# Antibody substitutions against an NADPH-dependent FMN reductase-like protein

Our target is a bacterial NADPH-dependent FMN reductase-like domain-containing protein.

Target sequence: MKPNILIITSSDGKNLELANKLNDLSKDFNGEFSVLKLSDYELPLYSTKEEENGTPEAAKALTDKFLSADGFIFLSPEYNGSVTPSFINSIAWVSRSGNEDWRSAFNNKPAAIGTHSGGGGNHVLMAMQSQLSFIGCHIVGRKLLTSYSKELNEDSAKSVLDLVAKLASK

Starting antibody Fv, numbered sequentially along each chain: VH: EVQLQQSGGELAKPGASVKMSCKSSGYTLSKGAMHWAKQAAGAGLEWIGYINAKYDAAAYNAAFKGKATLAADKSSSTAYMAAAALTSEDSAVYYCAREGGRYLLYWGQGTTLTVSS VL: DVLMTQAPLTLPVSLGDQASISCRSSQAGPRGRRRGFLEWYLQKPGQSPALLIYKASNRFSGVPDRFSGSGSGTDFTLKISRVEAEDLGVYYCFQSFGTSYTFGGGTKLEIK

In silico complex, binder last:
């Protein structure tokens, strides 16, 4: 059975285009890749006060998608040297909406990280690696850094897609 | 106003499969998850899982993974529960219940499944 | 897996008595990251379950004020200050942790 791999974008612009490009390139590899837009999930800003109202419908749904995934490819633009607010907020809700340990949606799953950045992009990649490895993902070493002046290297993208699919198969 | 109408009772042989339905009226399936619960004769309620039609997302009680499959058809406002490889242990009344404001406010009348020997 | 234990399993009472039903969860949410939500449902004879209490202590609309819920963490209690005939049936606690839900085993309230 092919592993289920989510290509997650935290914005609807160039990083969605990058997500779609990666999905197109993934067709030759042994994985069921799909694009997940965080913008489809209307999440209130996480807080303990908001959690007292119960788990939001969107948070339950997003958590279900993450729990069912065998691997990830996370994409975010660089906002002030970090990820988008929706990226942080989504991780906060998913980690608190599962049925077991707070890391259960992430723990021991392979993940790749990438960005389309208007500038450098290295800071957002470091932020994603820090957060995702902390919560239990095994981060693929090769990062997918793109910008207006640096197009996606398709051979690198294919190598990352293949590796995530192979690691998720275990 | 909001009503859940479940399909009629089922009689099945061991090893067979069944598919029961839960039609929502007065409210669309896109607003909240549909839950399913089992109540065997003389026993309490047992949560099976839910399906959220808006996000096409589902969660299951571990005890029912591989036994039950939940589905939804937004165009007909109908949720379904299928159960496979039936045994006498699957004989029960099955309820659908819909979230309203994050609670199970609307309950169907139940579908009785009898698995003969 | 979260287990919800209700006690007692059967509660015989006289009309007008106070009744108390307990519900205990096997887990309190590890490391403070899980927030469980507890509801109480009543299934009257021959009927489907109906919501009584949400968020452990809030009465749902139309529920008489003789019903009160309390508790947090792993221990929850439903009290009926003056049992009436219409209160008879099986009471279930129901707890959620995010995407996971569990019913208690039920407590049958009956006239002795």
């Amino acid at each position: 059975m092919k592993p289920n791999i989510l290509i997650i974008t935290s914005s609807d612009g160039k990083n969605l285009e990058l997500a779609n490009k990666l999905n197109d390139l993934s067709k030759d590899f042994n994985g069921e890749f799909s694009v997940l837009k965080l913008s489809d999930y209307e999440l209130p800003l996480y807080s303990t006060k908001e959690e007292e109202n119960g788990t939001p419908e969107a948070a339950k749904a997003l958590t279900d998608k993450f729990l069912s995934a065998d691997g990830f490819i996370f994409l975010s633009p660089e906002y002030n040297g970090s990820v988008t607010p929706s990226f942080i907020n989504s991780i906060a809700w998913v980690s608190r909406s599962g049925n077991e340990d707070w890391r259960s949606a992430f723990n021991n799953k392979p993940a790749a990280i990438g960005t389309h950045s208007g500038g450098g992009g290295n800071h957002v990649l470091m932020a994603m690696q820090s957060q995702l490895s902390f919560i239990g993902c095994h981060i693929v070493g090769r990062k997918l850094l793109t910008s207006y002046s640096k197009e996606l290297n398709e051979d690198s993208a294919k190598s990352v897609l293949d590796l995530v699919a192979k690691l998720a198969s275990k | 106003e909001v009503q859940l109408q479940q399909s009629g009772g089922e009689l099945a042989k061991p090893g067979a499969s069944v598919k029961m339905s839960c039609k929502s009226s007065g409210y669309t399936l896109s607003k909240g998850a549909m839950h399913w619960a089992k109540q065997a004769a003389g026993a309490g309620l047992e949560w099976i899982g839910y399906i959220n039609a808006k996000y096409d997302a589902a969660a299951y009680n571990a005890a029912f993974k591989g036994k039950a499959t939940l589905a939804a058809d937004k165009s007909s406002s109908t949720a379904y529960m299928a159960a496979a490889a039936l045994t006498s242990e699957d004989s029960a009344v099955y309820y659908c219940a819909r979230e309203g404001g994050r609670y199970l406010l609307y309950w169907g009348q139940g579908t009785t499944l009898t698995v003969s020997s | 897996d979260v287990l919800m234990t209700q006690a007692p399993l059967t509660l015989p009472v006289s009309l007008g008595d106070q009744a108390s039903i307990s519900c205990r969860s096997s887990q309190a949410g590890p490391r403070g990251r899980r927030r469980g939500f507890l509801e109480w449902y009543l299934q009257k004879p021959g009927q489907s379950p109906a919501l009584l209490i949400y968020k452990a202590s809030n009465r749902f609309s139309g529920v008489p004020d003789r019903f009160s819920g309390s508790g947090s963490g792993t221990d929850f209690t439903l009290k009926i200050s003056r049992v009436e005939a219409e209160d008879l049936g099986v009471y279930y606690c129901f707890q959620s942790f995010g995407t996971s839900y569990t019913f208690g085993g039920g407590t049958k309230l009956e006239i002795k």

Every structure and every effect on binding we discuss is computed rather than measured.

## Light F97G

We begin in CDR-L3, where light F97 only grazes the target loop at S97, G98 and N99. Replacing it with glycine is predicted to leave binding about the same.

The glycine just brushes target N99. Light T99 loses its contacts with target K60 and S97, while it and light S100 gain backbone hydrogen bonds to target N99. The ring seems to contribute little, and the starting design remains our parent.

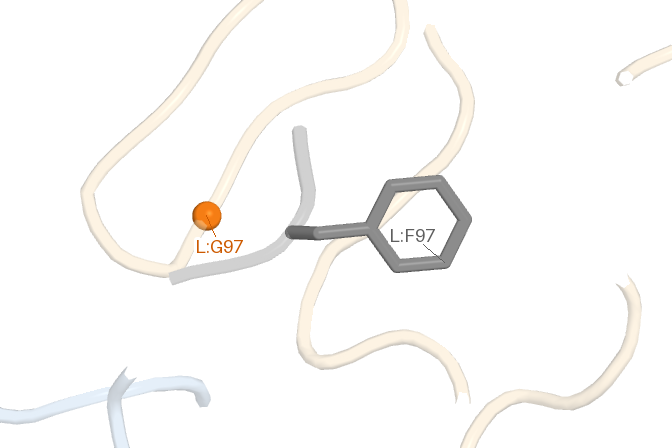
Light F97G with the old binder laid onto the new pose, old side chain gray and new orange; target residues, blue in these close-ups, are too distant to be drawn here. Each close-up shows one of several predicted models, with close polar atoms joined by dashes; some don't hold up in repeat predictions, and the text doesn't count them.

## Light G98T

Next door, light G98 makes only faint contact with target T55, K60, S97 and G98. A threonine here is predicted to weaken binding greatly.

It packs against target N99, but heavy Y50 stops packing on target D64. Glycine allows backbone shapes that a branched residue resists, so threonine may distort the loop and shift the interface. We keep the glycine.

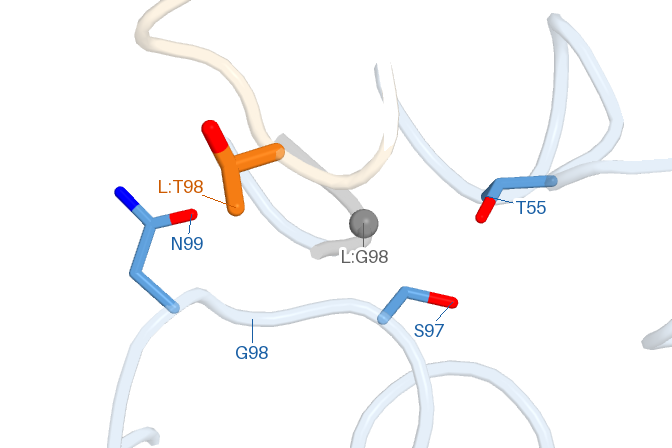
Light G98T with target T55, S97, G98 and N99.

## Heavy Y50F

In CDR-H2, heavy Y50 lies against target D64 and hydrogen-bonds to it. Phenylalanine keeps the ring and removes the hydroxyl. The predicted result is much weaker binding.

This variant cannot be placed on the target with confidence, so we have no new contacts to read. Since only the hydroxyl differs, its bond to the aspartate is probably an important anchor. Tyrosine stays.

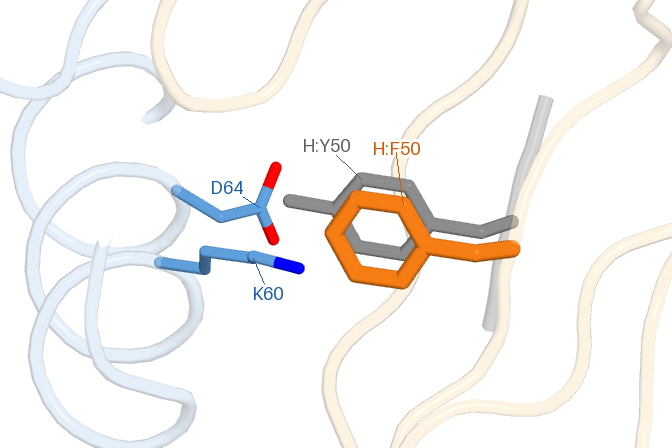
Heavy Y50F with target K60 and D64.

## Heavy R102H

Heavy R102, in CDR-H3, rests on target N53 and G54 and hydrogen-bonds to the backbone of both. Changing it to histidine is predicted to strengthen binding.

Histidine packs on target G54 and bonds to the backbone of target N53 and T55. Arginine had no salt bridge to lose, and a compact ring may serve this exposed backbone with less flexibility to give up. This variant becomes the parent.

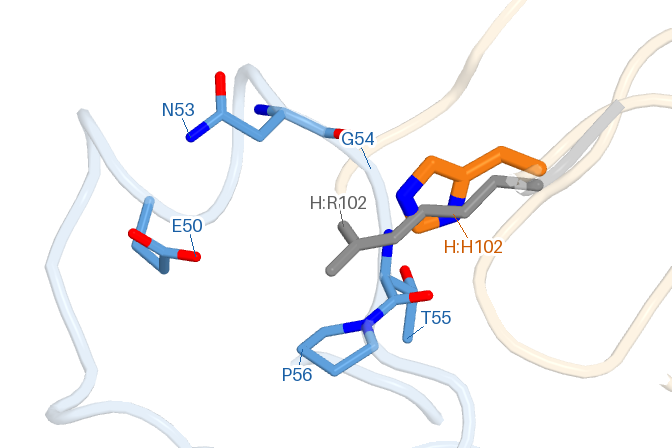
Heavy R102H with target E50, N53, G54, T55 and P56.

## Heavy N52V

Back in CDR-H2, heavy N52 both packs on and hydrogen-bonds to target E57. With valine in its place, predicted binding is essentially unchanged.

Valine cannot make that bond, but it packs on target E57 and A61. Other contacts shift too: heavy K54, for example, gains a salt bridge with target E42. Such gains may offset the loss. The parent keeps asparagine.

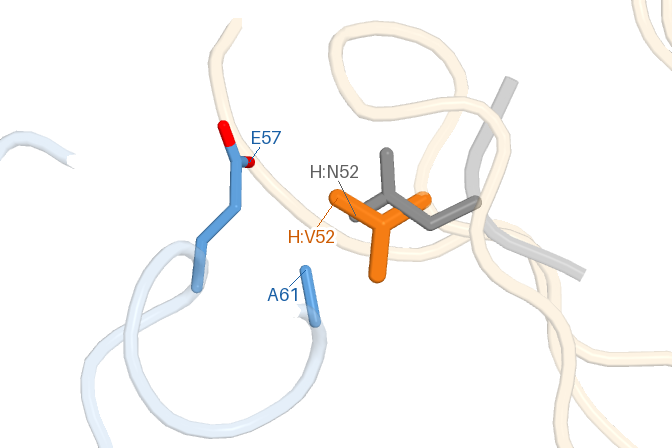
Heavy N52V with target E57 and A61.

## Heavy D56E

Heavy D56 reaches target K65 through a backbone hydrogen bond. Lengthening the side chain to glutamate is predicted to make little difference to binding.

The bond survives, and light R34 picks up contact with target R96. That makes sense if the backbone does the work here and the charge is conserved. We leave the substitution behind.

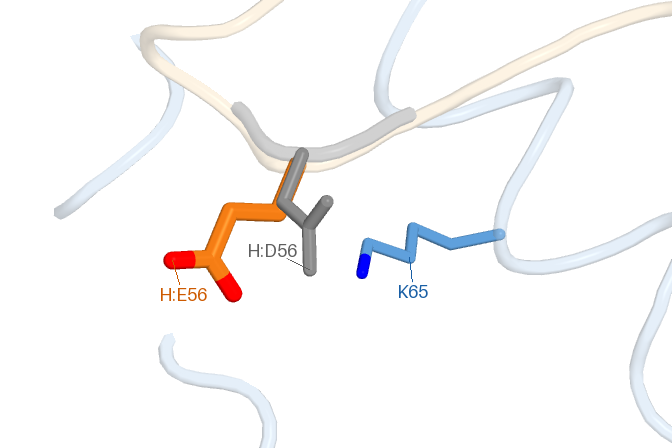
Heavy D56E with target K65.

## Heavy A33F

Now to CDR-H1, where the small heavy A33 scarcely reaches target E57. Putting phenylalanine here is predicted to strengthen binding.

The ring packs on target E57, K60 and A61, along one face of a helix. Glutamate and lysine have charged tips, but their hydrocarbon stems, together with alanine, offer a surface that a ring can cover. Filling this space apparently outweighs the loss of packing between heavy N52 and target E57, and between light S100 and target N99. Our parent now carries heavy A33F/R102H.

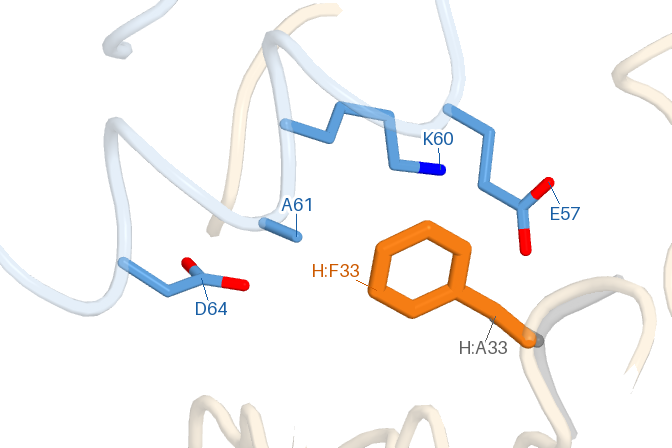
Heavy A33F with target E57, K60, A61 and D64.

## Heavy N52V alongside heavy F33

In this parent, heavy N52 touches the target only through its hydrogen bond to E57. We see valine substituted again, and the prediction is a large drop in binding.

No reliable pose emerges. One possibility is that heavy F33 already covers target E57 and A61, where valine packed before, leaving nothing to repay the lost bond. The same substitution can fare very differently once a neighbor changes. Asparagine remains.

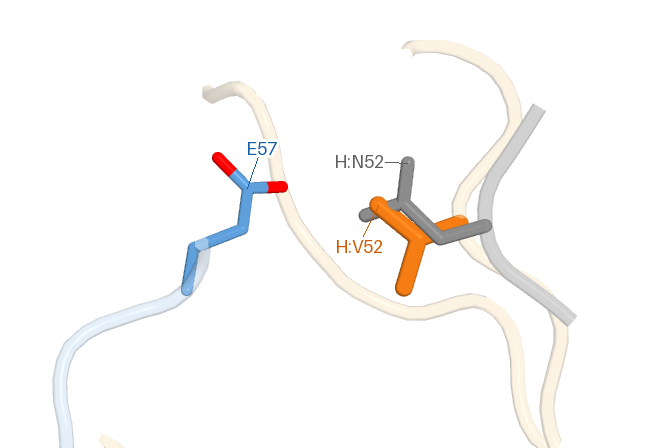
Heavy N52V with target E57.

## Light T99R

Light T99, in CDR-L3, currently packs on target T63 and D64 and makes a backbone hydrogen bond to target N99. Arginine at this position is predicted to weaken binding.

Yet it packs on target T63, D64, L67 and S97, and forms a salt bridge with D64. The backbone bond to target N99 is gone, so the longer side chain may displace the loop, at a cost the salt bridge does not cover. We stay with threonine.

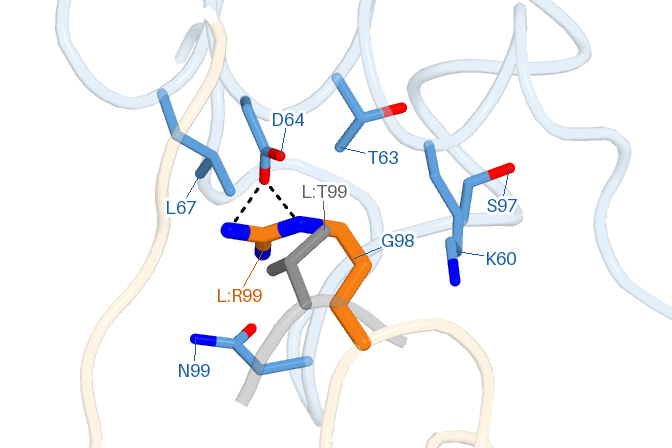
Light T99R with target K60, T63, D64, L67, S97, G98 and N99.

## Heavy F33T

Heavy F33 lies across target E57, K60 and A61. When it becomes a small, polar threonine, binding is predicted to weaken.

Threonine only skims target E57 and K60. Heavy Y55 also loses its packing on target E57, which now sits near the like charge of heavy E99. The ring probably both fills space and helps position that target glutamate, and it stays in the parent.

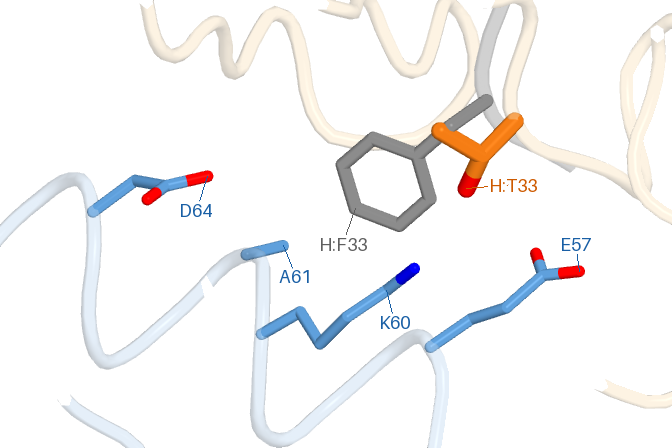
Heavy F33T with target E57, K60, A61 and D64.

## Heavy Y55H

Heavy Y55, in CDR-H2, spreads over target Y41, E57, A58 and A61, with a backbone hydrogen bond to target K65. Swapping it for histidine is predicted to weaken binding sharply.

Histidine retains the backbone bond and the packing on target Y41 and A61, but loses E57 and A58. New light-chain contacts around target G98 and N99 do not make up for it. The smaller, more polar ring likely covers too little of this patch, so we keep tyrosine.

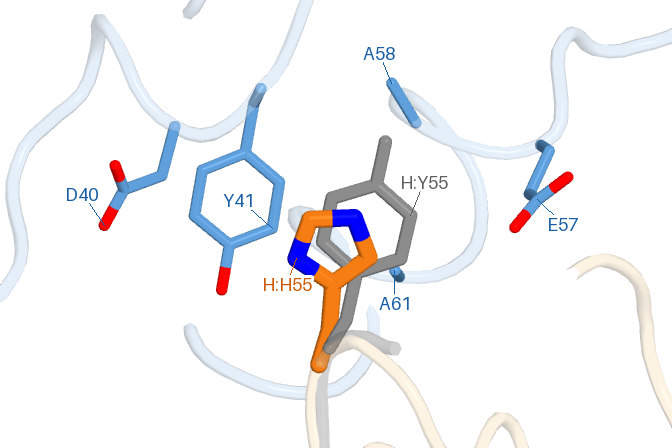
Heavy Y55H with target D40, Y41, E57, A58 and A61.

## Heavy F33L

We return to heavy F33 and its packing on target E57, K60 and A61, with leucine as the replacement. Binding is predicted to be far weaker.

Leucine hardly reaches target E57 and K60. Heavy Y55 loses contact with target E57, and hydrogen bonds from heavy H102 and light K55 to the target backbone at T55 and E52 disappear. Hydrophobicity alone seems insufficient: of the residues tried here, only the broad, flat ring spans the patch. Phenylalanine is retained.

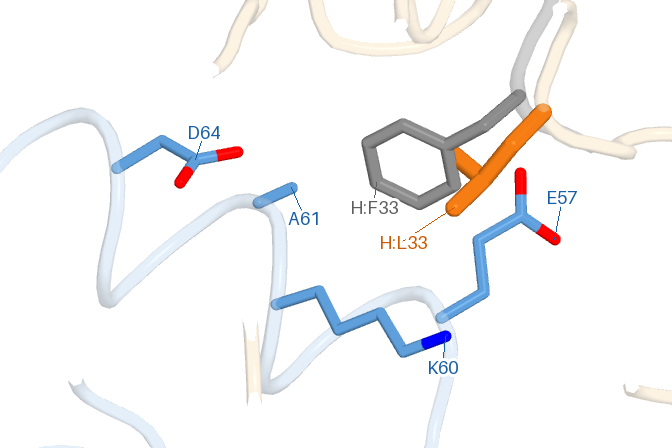
Heavy F33L with target E57, K60, A61 and D64.

## Heavy Y55D

Here heavy Y55, which covers target Y41, E57, A58 and A61, becomes aspartate. This substitution is predicted to weaken binding severely.

The variant has no dependable pose. As with histidine, lost coverage is the likely cause, and a negative charge near target E57 may add repulsion. The parent is unchanged.

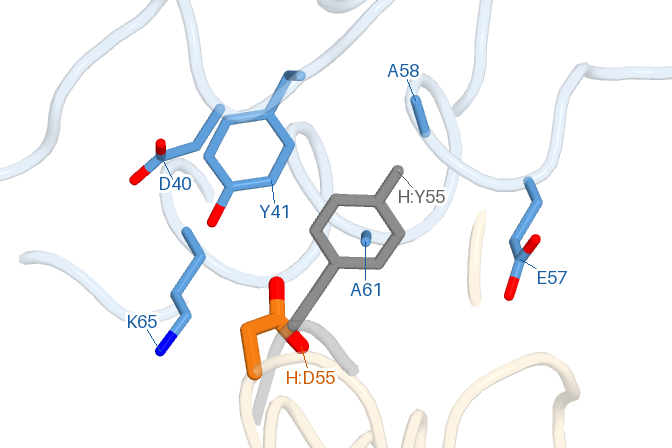
Heavy Y55D laid onto the earlier design's pose, with target D40, Y41, E57, A58, A61 and K65.

## Light T99I

Light T99, set against target T63 and D64 and bonded through its backbone to target N99, now becomes isoleucine. A large loss of binding is predicted.

Isoleucine packs on target K60, T63, L67 and G98, and its backbone bonds to target S97 instead of N99. It also leaves target D64. Like arginine, it may be too bulky for the loop to sit as before, though the contacts do not explain the size of the loss. Threonine stays.

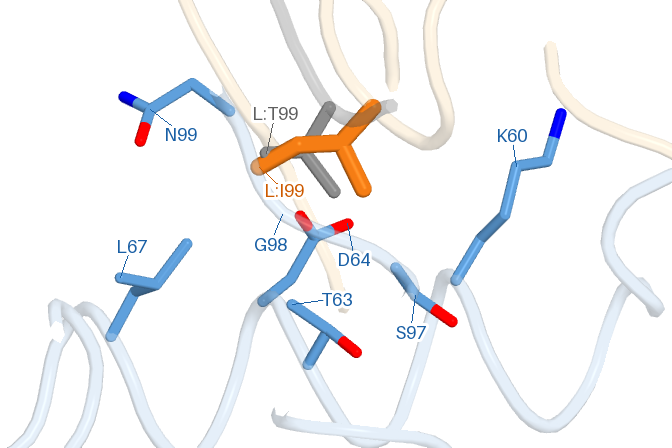
Light T99I with target K60, T63, D64, L67, S97, G98 and N99.

## What this target wants from a binder

The best design overall carries heavy A33F/R102H. Its modelled interface is confident, and it is predicted to bind far more strongly than the starting design.

Final sequence: VH: EVQLQQSGGELAKPGASVKMSCKSSGYTLSKGFMHWAKQAAGAGLEWIGYINAKYDAAAYNAAFKGKATLAADKSSSTAYMAAAALTSEDSAVYYCAREGGHYLLYWGQGTTLTVSS VL: DVLMTQAPLTLPVSLGDQASISCRSSQAGPRGRRRGFLEWYLQKPGQSPALLIYKASNRFSGVPDRFSGSGSGTDFTLKISRVEAEDLGVYYCFQSFGTSYTFGGGTKLEIK

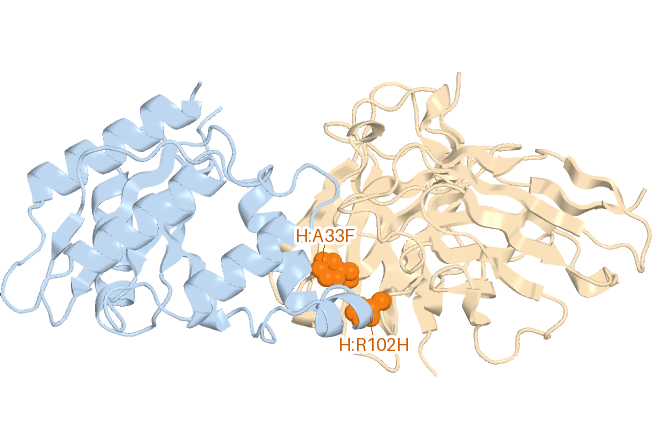
The final complex, target pale blue and binder pale orange, with side chains that differ from the start as orange spheres.

The predictions favor broad aromatic rings on the target helix around E57, K60 and A61: phenylalanine at heavy 33, and tyrosine at heavy 55, which also reaches target Y41. Beside them, they favor hydrogen-bonding side chains, with heavy Y50 for target D64 and, once heavy F33 is present, heavy N52 for target E57. Heavy E99 and light Y101 engage target K60, though neither is varied here.

At heavy 102, histidine is favored over arginine for the target backbone from N53 to T55. In CDR-L3, the preference is for small residues, light G98 and T99, while light 97 and heavy 56 tolerate the substitutions tried.

The predictions argue against shrinking either aromatic ring, removing the heavy Y50 hydroxyl, or adding bulk at light 98 and 99, even when that bulk brings new contacts.